Side-chain replacements in an antibody Fv against a bacterial acyl carrier protein

The target is a bacterial protein of the acyl carrier protein family. The site is mostly helical, with adjoining loops, and combines nonpolar side chains with a cluster of glutamates.

Target sequence: MDDVRARLEQCFLAVFPDLTPAEIPDASPATVEAWDSLANATLVSVIEEEFGVELPMEELAELASFSLLLDHLQSEPNVR

Starting Fv: VH: QITLKESGPTLVKPTQTLTLTCTFSGFSLSTSVLPGSWIRQPPGKALEWLASIFRRDPKLYNPSLKSRLTVTKDTSKNQVVLTMTNMDPVDTATYYCARHRIRKGLYWGQGTLVTVSS VL: DIQMTQSPSSLSTSVGDRVTITCRASQDIMSFLAWYQQKPGKAPKLLIYDASTLESGVASRFSGSGSGTDFTFTISSLQPEDVATYFCQQALTLRFTFGQGTKLEIK

Folding the sequences together gives this model.
Amino acid sequence: MDDVRARLEQCFLAVFPDLTPAEIPDASPATVEAWDSLANATLVSVIEEEFGVELPMEELAELASFSLLLDHLQSEPNVR
Amino acid sequence: QITLKESGPTLVKPTQTLTLTCTFSGFSLSTSVLPGSWIRQPPGKALEWLASIFRRDPKLYNPSLKSRLTVTKDTSKNQVVLTMTNMDPVDTATYYCARHRIRKGLYWGQGTLVTVSS
Amino acid sequence: DIQMTQSPSSLSTSVGDRVTITCRASQDIMSFLAWYQQKPGKAPKLLIYDASTLESGVASRFSGSGSGTDFTFTISSLQPEDVATYFCQQALTLRFTFGQGTKLEIK
């Protein structure tokens, strides 16, 4: 469980390298100016590679934050 | 075992467009999440990242070269393709394709030397 | 972009000697640093990632340490097959940047 959080943090840092550890838990398109459509597609790709999962297109709008992505990944049976 | 191999011309003239192809073996790009990256190394100089393409087709480019670069992929052929316009002798370099893995660095193709001269 | 400064640019030493190469980042990259070996006419080969983790199949005489901005690569006892150029790479950002390399030769 802690491993999932740390791995997701590294995905966010890869795409948003100016974020601090304190900023990551609250990261969303509303708080991160660099989170445009290109960054979002890149972030999804990076997360899918790291966790070996496929994020459903119909759910991506509902997973638009660090905390929502973390909750999703922690409940996903195929992660690890 | 996944392998990468670059192919394309080894000699181009100034102003011509370079097209290089990276072919992946050992898996299919249609079933893979692996990004494809292009990196070059001028003789005696440091490696320089050029471009990357990701599974869902986002593309990242070195900002200093962005107007000259296009990266695409062809999943039916397991290929990533780099196009670089308006070649100049200073672009003479060995061009590598590479596979990116988060936290695990890069796995490289063998590289191809491209010489740009009249 | 994050600049990587590597030293020395070249090194000539004897078989069995300890070799040390350093790499400094222009900003904090935490532990996201990789080391590569490149022999003439060959592609770079990944030796170490995450600053200190040895890639599978890499000889134990190779090691890495450091975090933040300052990193060290060590060969504990130089072997003839280790003649190569060695590069560091920051892996914090997706816009990868590299050190200029250290050419290692045997006297």

Every structure and outcome here is computed, and nothing has been measured. Numbering runs sequentially along each chain, and binder residues are marked VH or VL. At the start, the VH loops mainly face the target from Ala41 to Leu55, while the VL loops mainly cover Gln10 to Pro17. Each design is made from the best design so far and compared with it.

The first design changes VH leucine 34 to glutamate and VL threonine 93 to alanine, and is predicted to bind far better than the start. VH Leu34 rests against target Glu49, whereas the glutamate puts a like charge near it. VL residue 93 touches target Pro17 either way, and VH Ile102 gains contact with target Glu49. These contacts do not explain so large a gain, and neither replacement can be credited alone. Both carry forward.

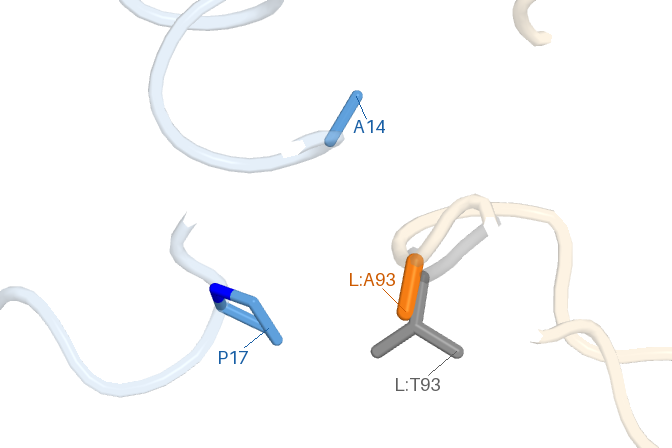
VL threonine 93 to alanine near target Ala14 and Pro17, with the old side chain gray, the new one orange and the target blue. In every panel, a dashed line is a polar contact in that particular model; the description keeps to bonds found in a majority of the models.

Changing VH isoleucine 102 to phenylalanine and VL alanine 93 to lysine is disfavored by the calculation. The ring keeps the isoleucine's contacts with target Val46 and Glu49 and also reaches Gln10, Cys11, Ala14 and Glu50. The lysine adds a hydrogen bond to the backbone of target Pro17. The added contacts offer no clear reason for the decline.

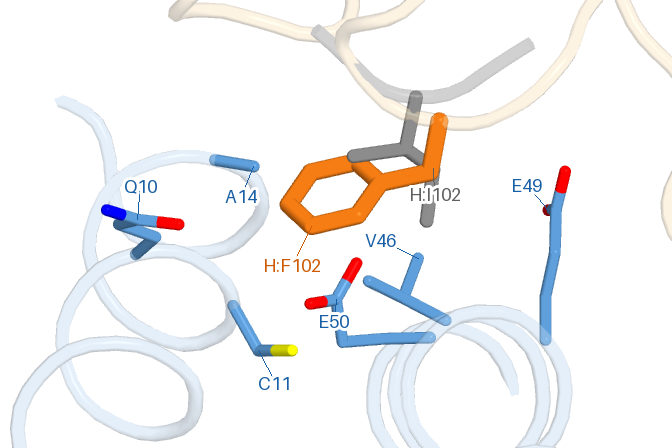
VH isoleucine 102 to phenylalanine, among target Gln10, Ala14, Val46 and Glu49.

With VH proline 58 to aspartate and VH isoleucine 102 to leucine, predicted binding is worse. The proline lies against target Ala41 and Thr42, and the aspartate trades the Thr42 contact for a hydrogen bond to Ser45. The leucine keeps the isoleucine's partners. Losing proline's rigidity or adding acid near an acidic target may be the cost, though the leucine's shape could also matter.

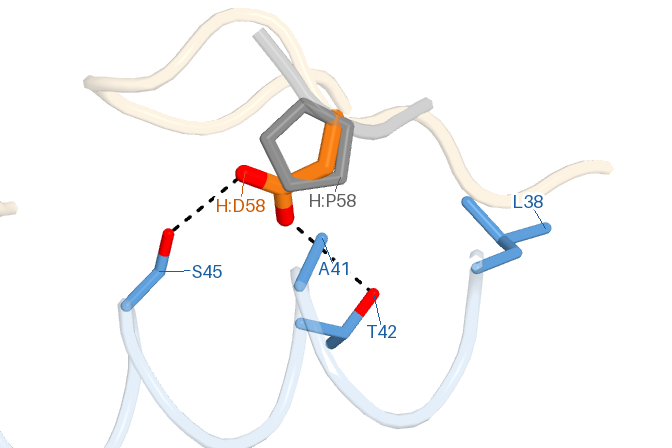
VH proline 58 to aspartate, beside target Ala41, Thr42 and Ser45.

Next come VH histidine 100 to tryptophan and VL leucine 94 to glycine, a pair the calculation strongly disfavors. The histidine only grazes target Glu49, but VL Leu94 sits against target Ala14, Val15 and Val46 and shares a main-chain hydrogen bond with Ala14. The variant cannot be placed reliably. Glycine would leave that nonpolar patch uncovered, and tryptophan may crowd its own loop.

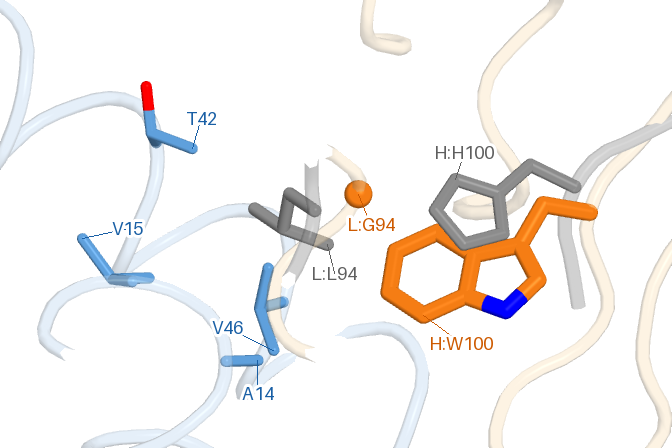
VL leucine 94 to glycine and VH histidine 100 to tryptophan, laid onto the earlier pose with target Ala14, Val15 and Val46.

The design with VH proline 35 to histidine and VH arginine 56 to methionine is predicted to bind worse. Target Glu49 gains a hydrogen bond from the histidine and a salt bridge from VH Arg101. However, the methionine merely brushes target Ser45, giving up the arginine's salt bridge to Glu48, contact with Val44 and hydrogen bond to the Leu55 backbone. VH Val33 and VH Phe54 also lose their packing, so the losses plausibly outweigh the gains.

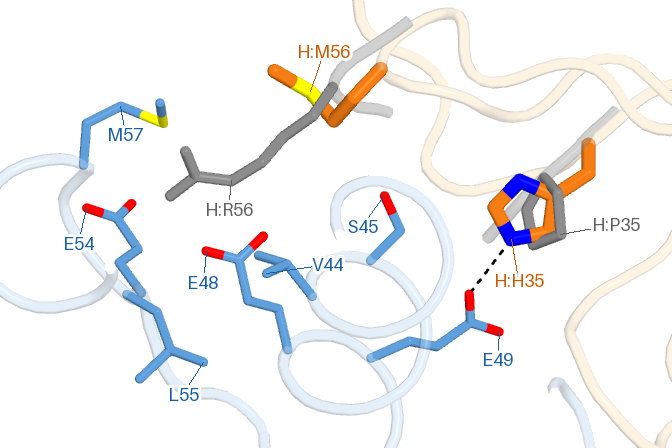
VH arginine 56 to methionine and VH proline 35 to histidine, near target Ser45, Glu48 and Glu49.

Pairing VL phenylalanine 32 to isoleucine with VL leucine 94 to lysine makes predicted binding far worse. No dependable model of the complex emerges. The replacements remove a ring from target Gln10 and would bring a charge to target Ala14, Val15 and Val46. Burying a charge without a partner is usually costly, which may contribute here.

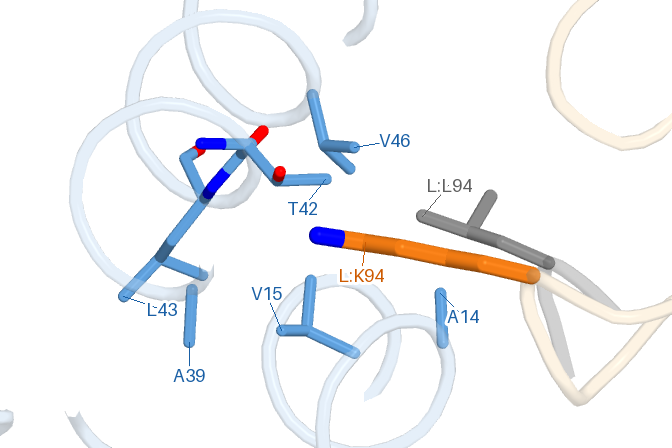
VL leucine 94 to lysine, overlaid on the earlier pose among target Ala14, Val15, Thr42 and Val46.

VH arginine 55 to asparagine, together with VL leucine 94 to tyrosine, is heavily disfavored by the calculation. The arginine forms salt bridges with target Glu48 and Glu54, which a neutral asparagine cannot reproduce, and tyrosine may be too large for the leucine's place. Both explanations are inferences, since the new binding geometry is uncertain.

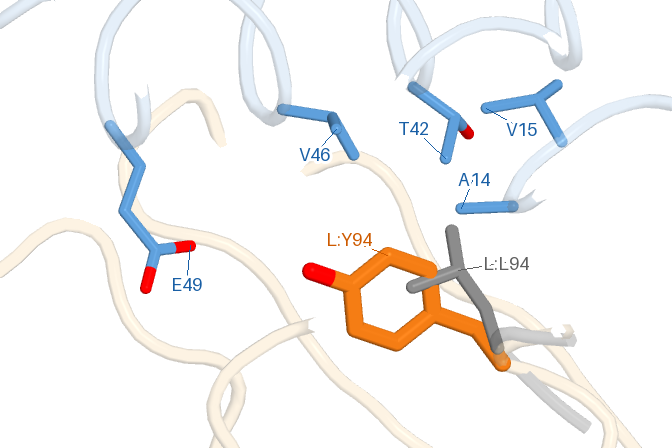
VL leucine 94 to tyrosine, with target Ala14, Val15, Val46 and Glu49.

Combining VH proline 35 to arginine with VL leucine 94 to tyrosine also gives far worse predicted binding. The proline has only a glancing contact with target Glu49, though it may shape its loop, and again the complex is not confidently modelled. VH Arg55 is intact this time, which casts suspicion on the shared tyrosine without isolating it.

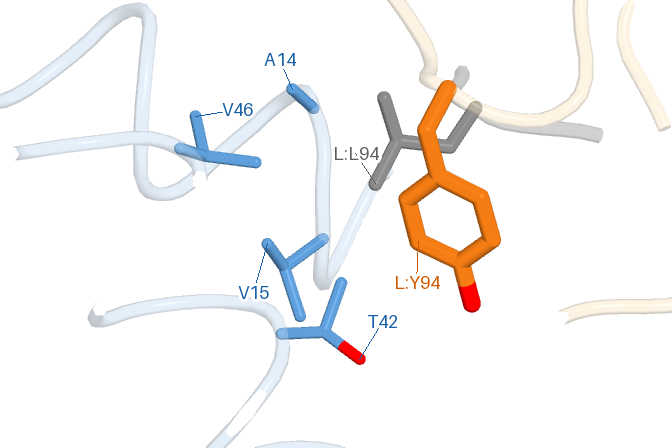
VL leucine 94 to tyrosine, with target Ala14, Val15, Thr42 and Val46.

The next design takes VH valine 33 to glycine and VH leucine 60 to isoleucine, and the calculation strongly disfavors it. The valine leans on target Glu49 and the leucine on target Leu38, while their replacements have no trustworthy placement. Glycine removes a side chain and may loosen the loop, and isoleucine branches nearer the backbone, which could spoil the fit.

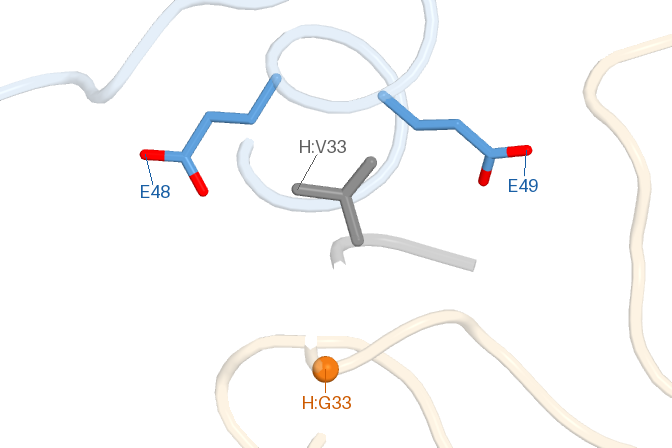
VH valine 33 to glycine, superimposed on the earlier pose beside target Glu48 and Glu49.

With VH leucine 60 to valine and VL alanine 93 to leucine, the Fv is predicted to bind far worse. Its position on the target is unresolved. Valine may fall short of target Leu38, and leucine may crowd target Pro17, although the earlier lysine found room there. Both designs that alter VH Leu60 fare badly, hinting that its shape matters.

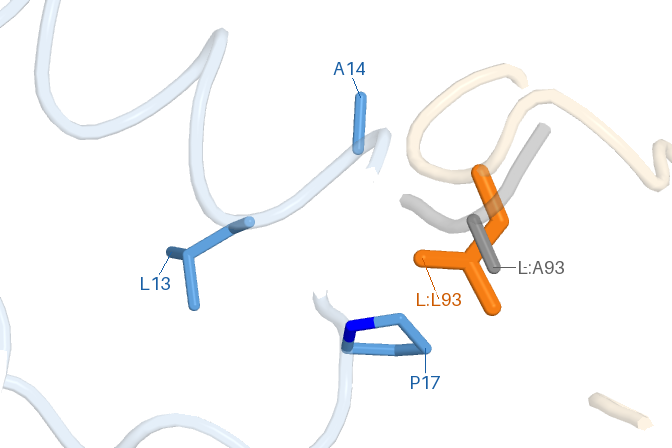
VL alanine 93 to leucine, near target Leu13, Ala14 and Pro17.

VH proline 58 to aspartate returns alongside VH arginine 103 to methionine, and the calculation disfavors the pair. The aspartate now hydrogen bonds to target Thr42 and Ser45. The methionine stays against target Gln10 but loses the arginine's hydrogen bond to it and the salt bridge to target Glu50. Since both aspartate designs fall behind, polar bonds may be a poor substitute for the proline.

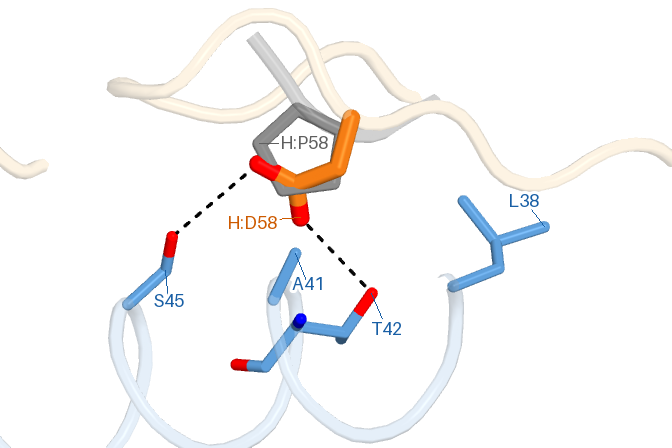
VH proline 58 to aspartate, facing target Leu38, Ala41, Thr42 and Ser45.

Changing VH valine 33 to tyrosine and VL leucine 94 to isoleucine improves predicted binding. Where the valine meets only target Glu49, the tyrosine spreads across Glu48, Glu49, Gly52 and Val53. The isoleucine loses target Val46 but keeps Ala14, Val15 and the main-chain hydrogen bond. Broader aromatic packing is a plausible source of the gain, though the replacements are not separated. Both enter the best design so far.

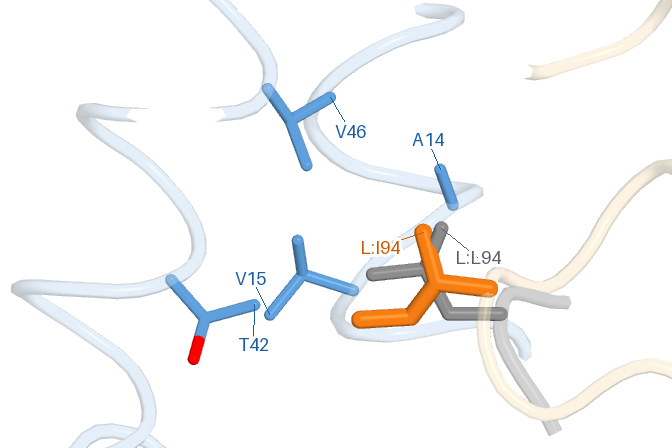
VL leucine 94 to isoleucine, among target Ala14, Val15, Thr42 and Val46.

VH arginine 103 to glutamate with VL phenylalanine 32 to valine leaves predicted binding about the same. The glutamate keeps the hydrogen bond to target Gln10 and adds contact with Ala14, but faces Glu50 with a like charge instead of a salt bridge. The valine hardly reaches target Gln10. This suggests that neither that salt bridge nor the VL ring is essential. The replacements are not kept.

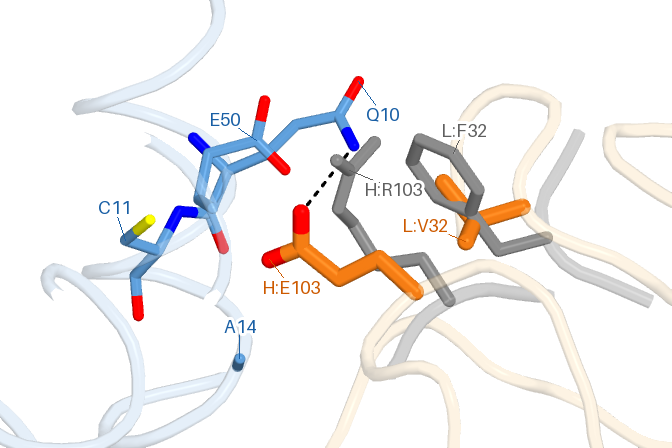
VH arginine 103 to glutamate and VL phenylalanine 32 to valine, near target Gln10, Ala14 and Glu50.

A design carrying VH arginine 56 to glutamate and VH isoleucine 102 to threonine is sharply disfavored by the calculation. There is no reliable structure to inspect, but the glutamate would probably repel target Glu48, the arginine's salt-bridge partner. Threonine would also offer less nonpolar surface to target Val46 and Glu49.

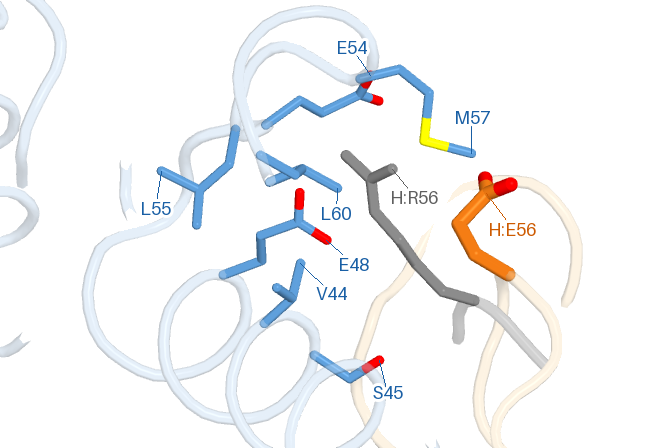
VH arginine 56 to glutamate, laid onto the earlier pose near target Val44, Glu48 and Glu54.

With VH arginine 56 to histidine and VH arginine 103 to phenylalanine, the Fv is predicted to bind better. The histidine gives up target Val44, Ser45 and Leu55 but stays against Glu48, with a hydrogen bond in place of the salt bridge. The phenylalanine exchanges the arginine's polar bonds for packing across target Gln10, Cys11, Ala14 and Glu50. Close fit may matter more than charge at these positions, and both replacements carry forward.

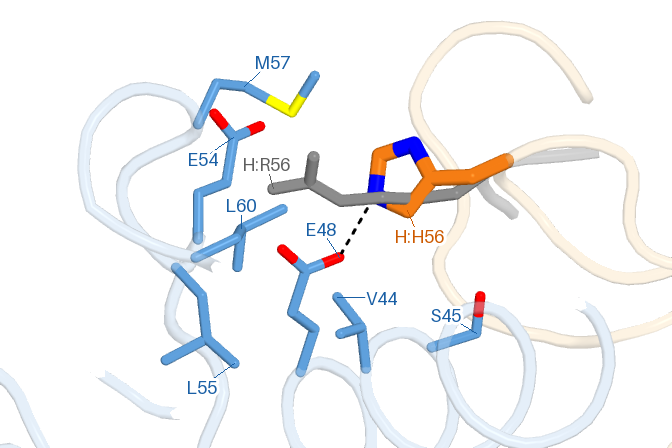
VH arginine 56 to histidine, beside target Val44, Ser45, Glu48 and Leu55.

Taking VH phenylalanine 103 to threonine and VL glutamine 27 to histidine makes predicted binding far worse. The threonine touches and hydrogen bonds to target Gln10 but loses Cys11, Ala14 and Glu50. At VL position 27, the hydrogen bond shifts from the backbone of target Pro17 to Asp18. Lost packing is a possible cause, but arginine and glutamate are both tolerated at VH position 103, so the histidine may share responsibility.

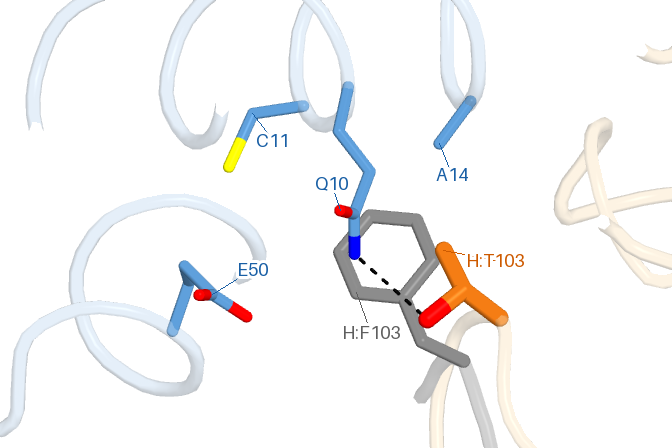
VH phenylalanine 103 to threonine, with target Gln10, Cys11, Ala14 and Glu50.

The best design overall carries VH Tyr33, Glu34, His56 and Phe103 with VL Ala93 and Ile94. It is predicted to bind far better than the start, and its interface is modelled with confidence.

Final Fv: VH: QITLKESGPTLVKPTQTLTLTCTFSGFSLSTSYEPGSWIRQPPGKALEWLASIFRHDPKLYNPSLKSRLTVTKDTSKNQVVLTMTNMDPVDTATYYCARHRIFKGLYWGQGTLVTVSS VL: DIQMTQSPSSLSTSVGDRVTITCRASQDIMSFLAWYQQKPGKAPKLLIYDASTLESGVASRFSGSGSGTDFTFTISSLQPEDVATYFCQQALAIRFTFGQGTKLEIK

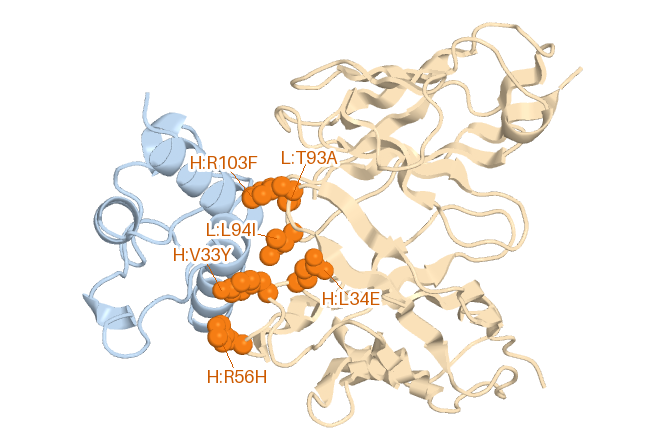
The whole final complex, with the target pale blue, the binder pale orange and side chains that differ from the start as orange spheres.

Because the replacements come in pairs, the preferences at single positions remain inferences. On the target's nonpolar surface, the predictions favor leucine or isoleucine at VL position 94 against target Ala14 and Val15, with a small alanine beside it at target Pro17. They also favor keeping VH Leu60 on target Leu38, VH Pro58 on target Ala41 and Thr42, and VH Ile102 on target Val46. Aromatic rings suit VH position 33, over target Glu48 to Val53, and VH position 103, over target Gln10, Cys11 and Ala14. At target Glu48 and Glu54, the favored arrangement is VH Arg55 for the salt bridges, with a hydrogen-bond donor such as histidine or arginine at VH position 56.

The predictions argue against glycine, lysine or tyrosine at VL position 94, glycine at VH position 33, acids at VH positions 56 and 58, and beta-branched side chains at VH position 60. Charge matching alone is a poor guide, since the best design holds VH Glu34 near target Glu49 and has shed two arginines. What the calculation appears to favor is well-fitted packing supported by a few well-placed polar contacts.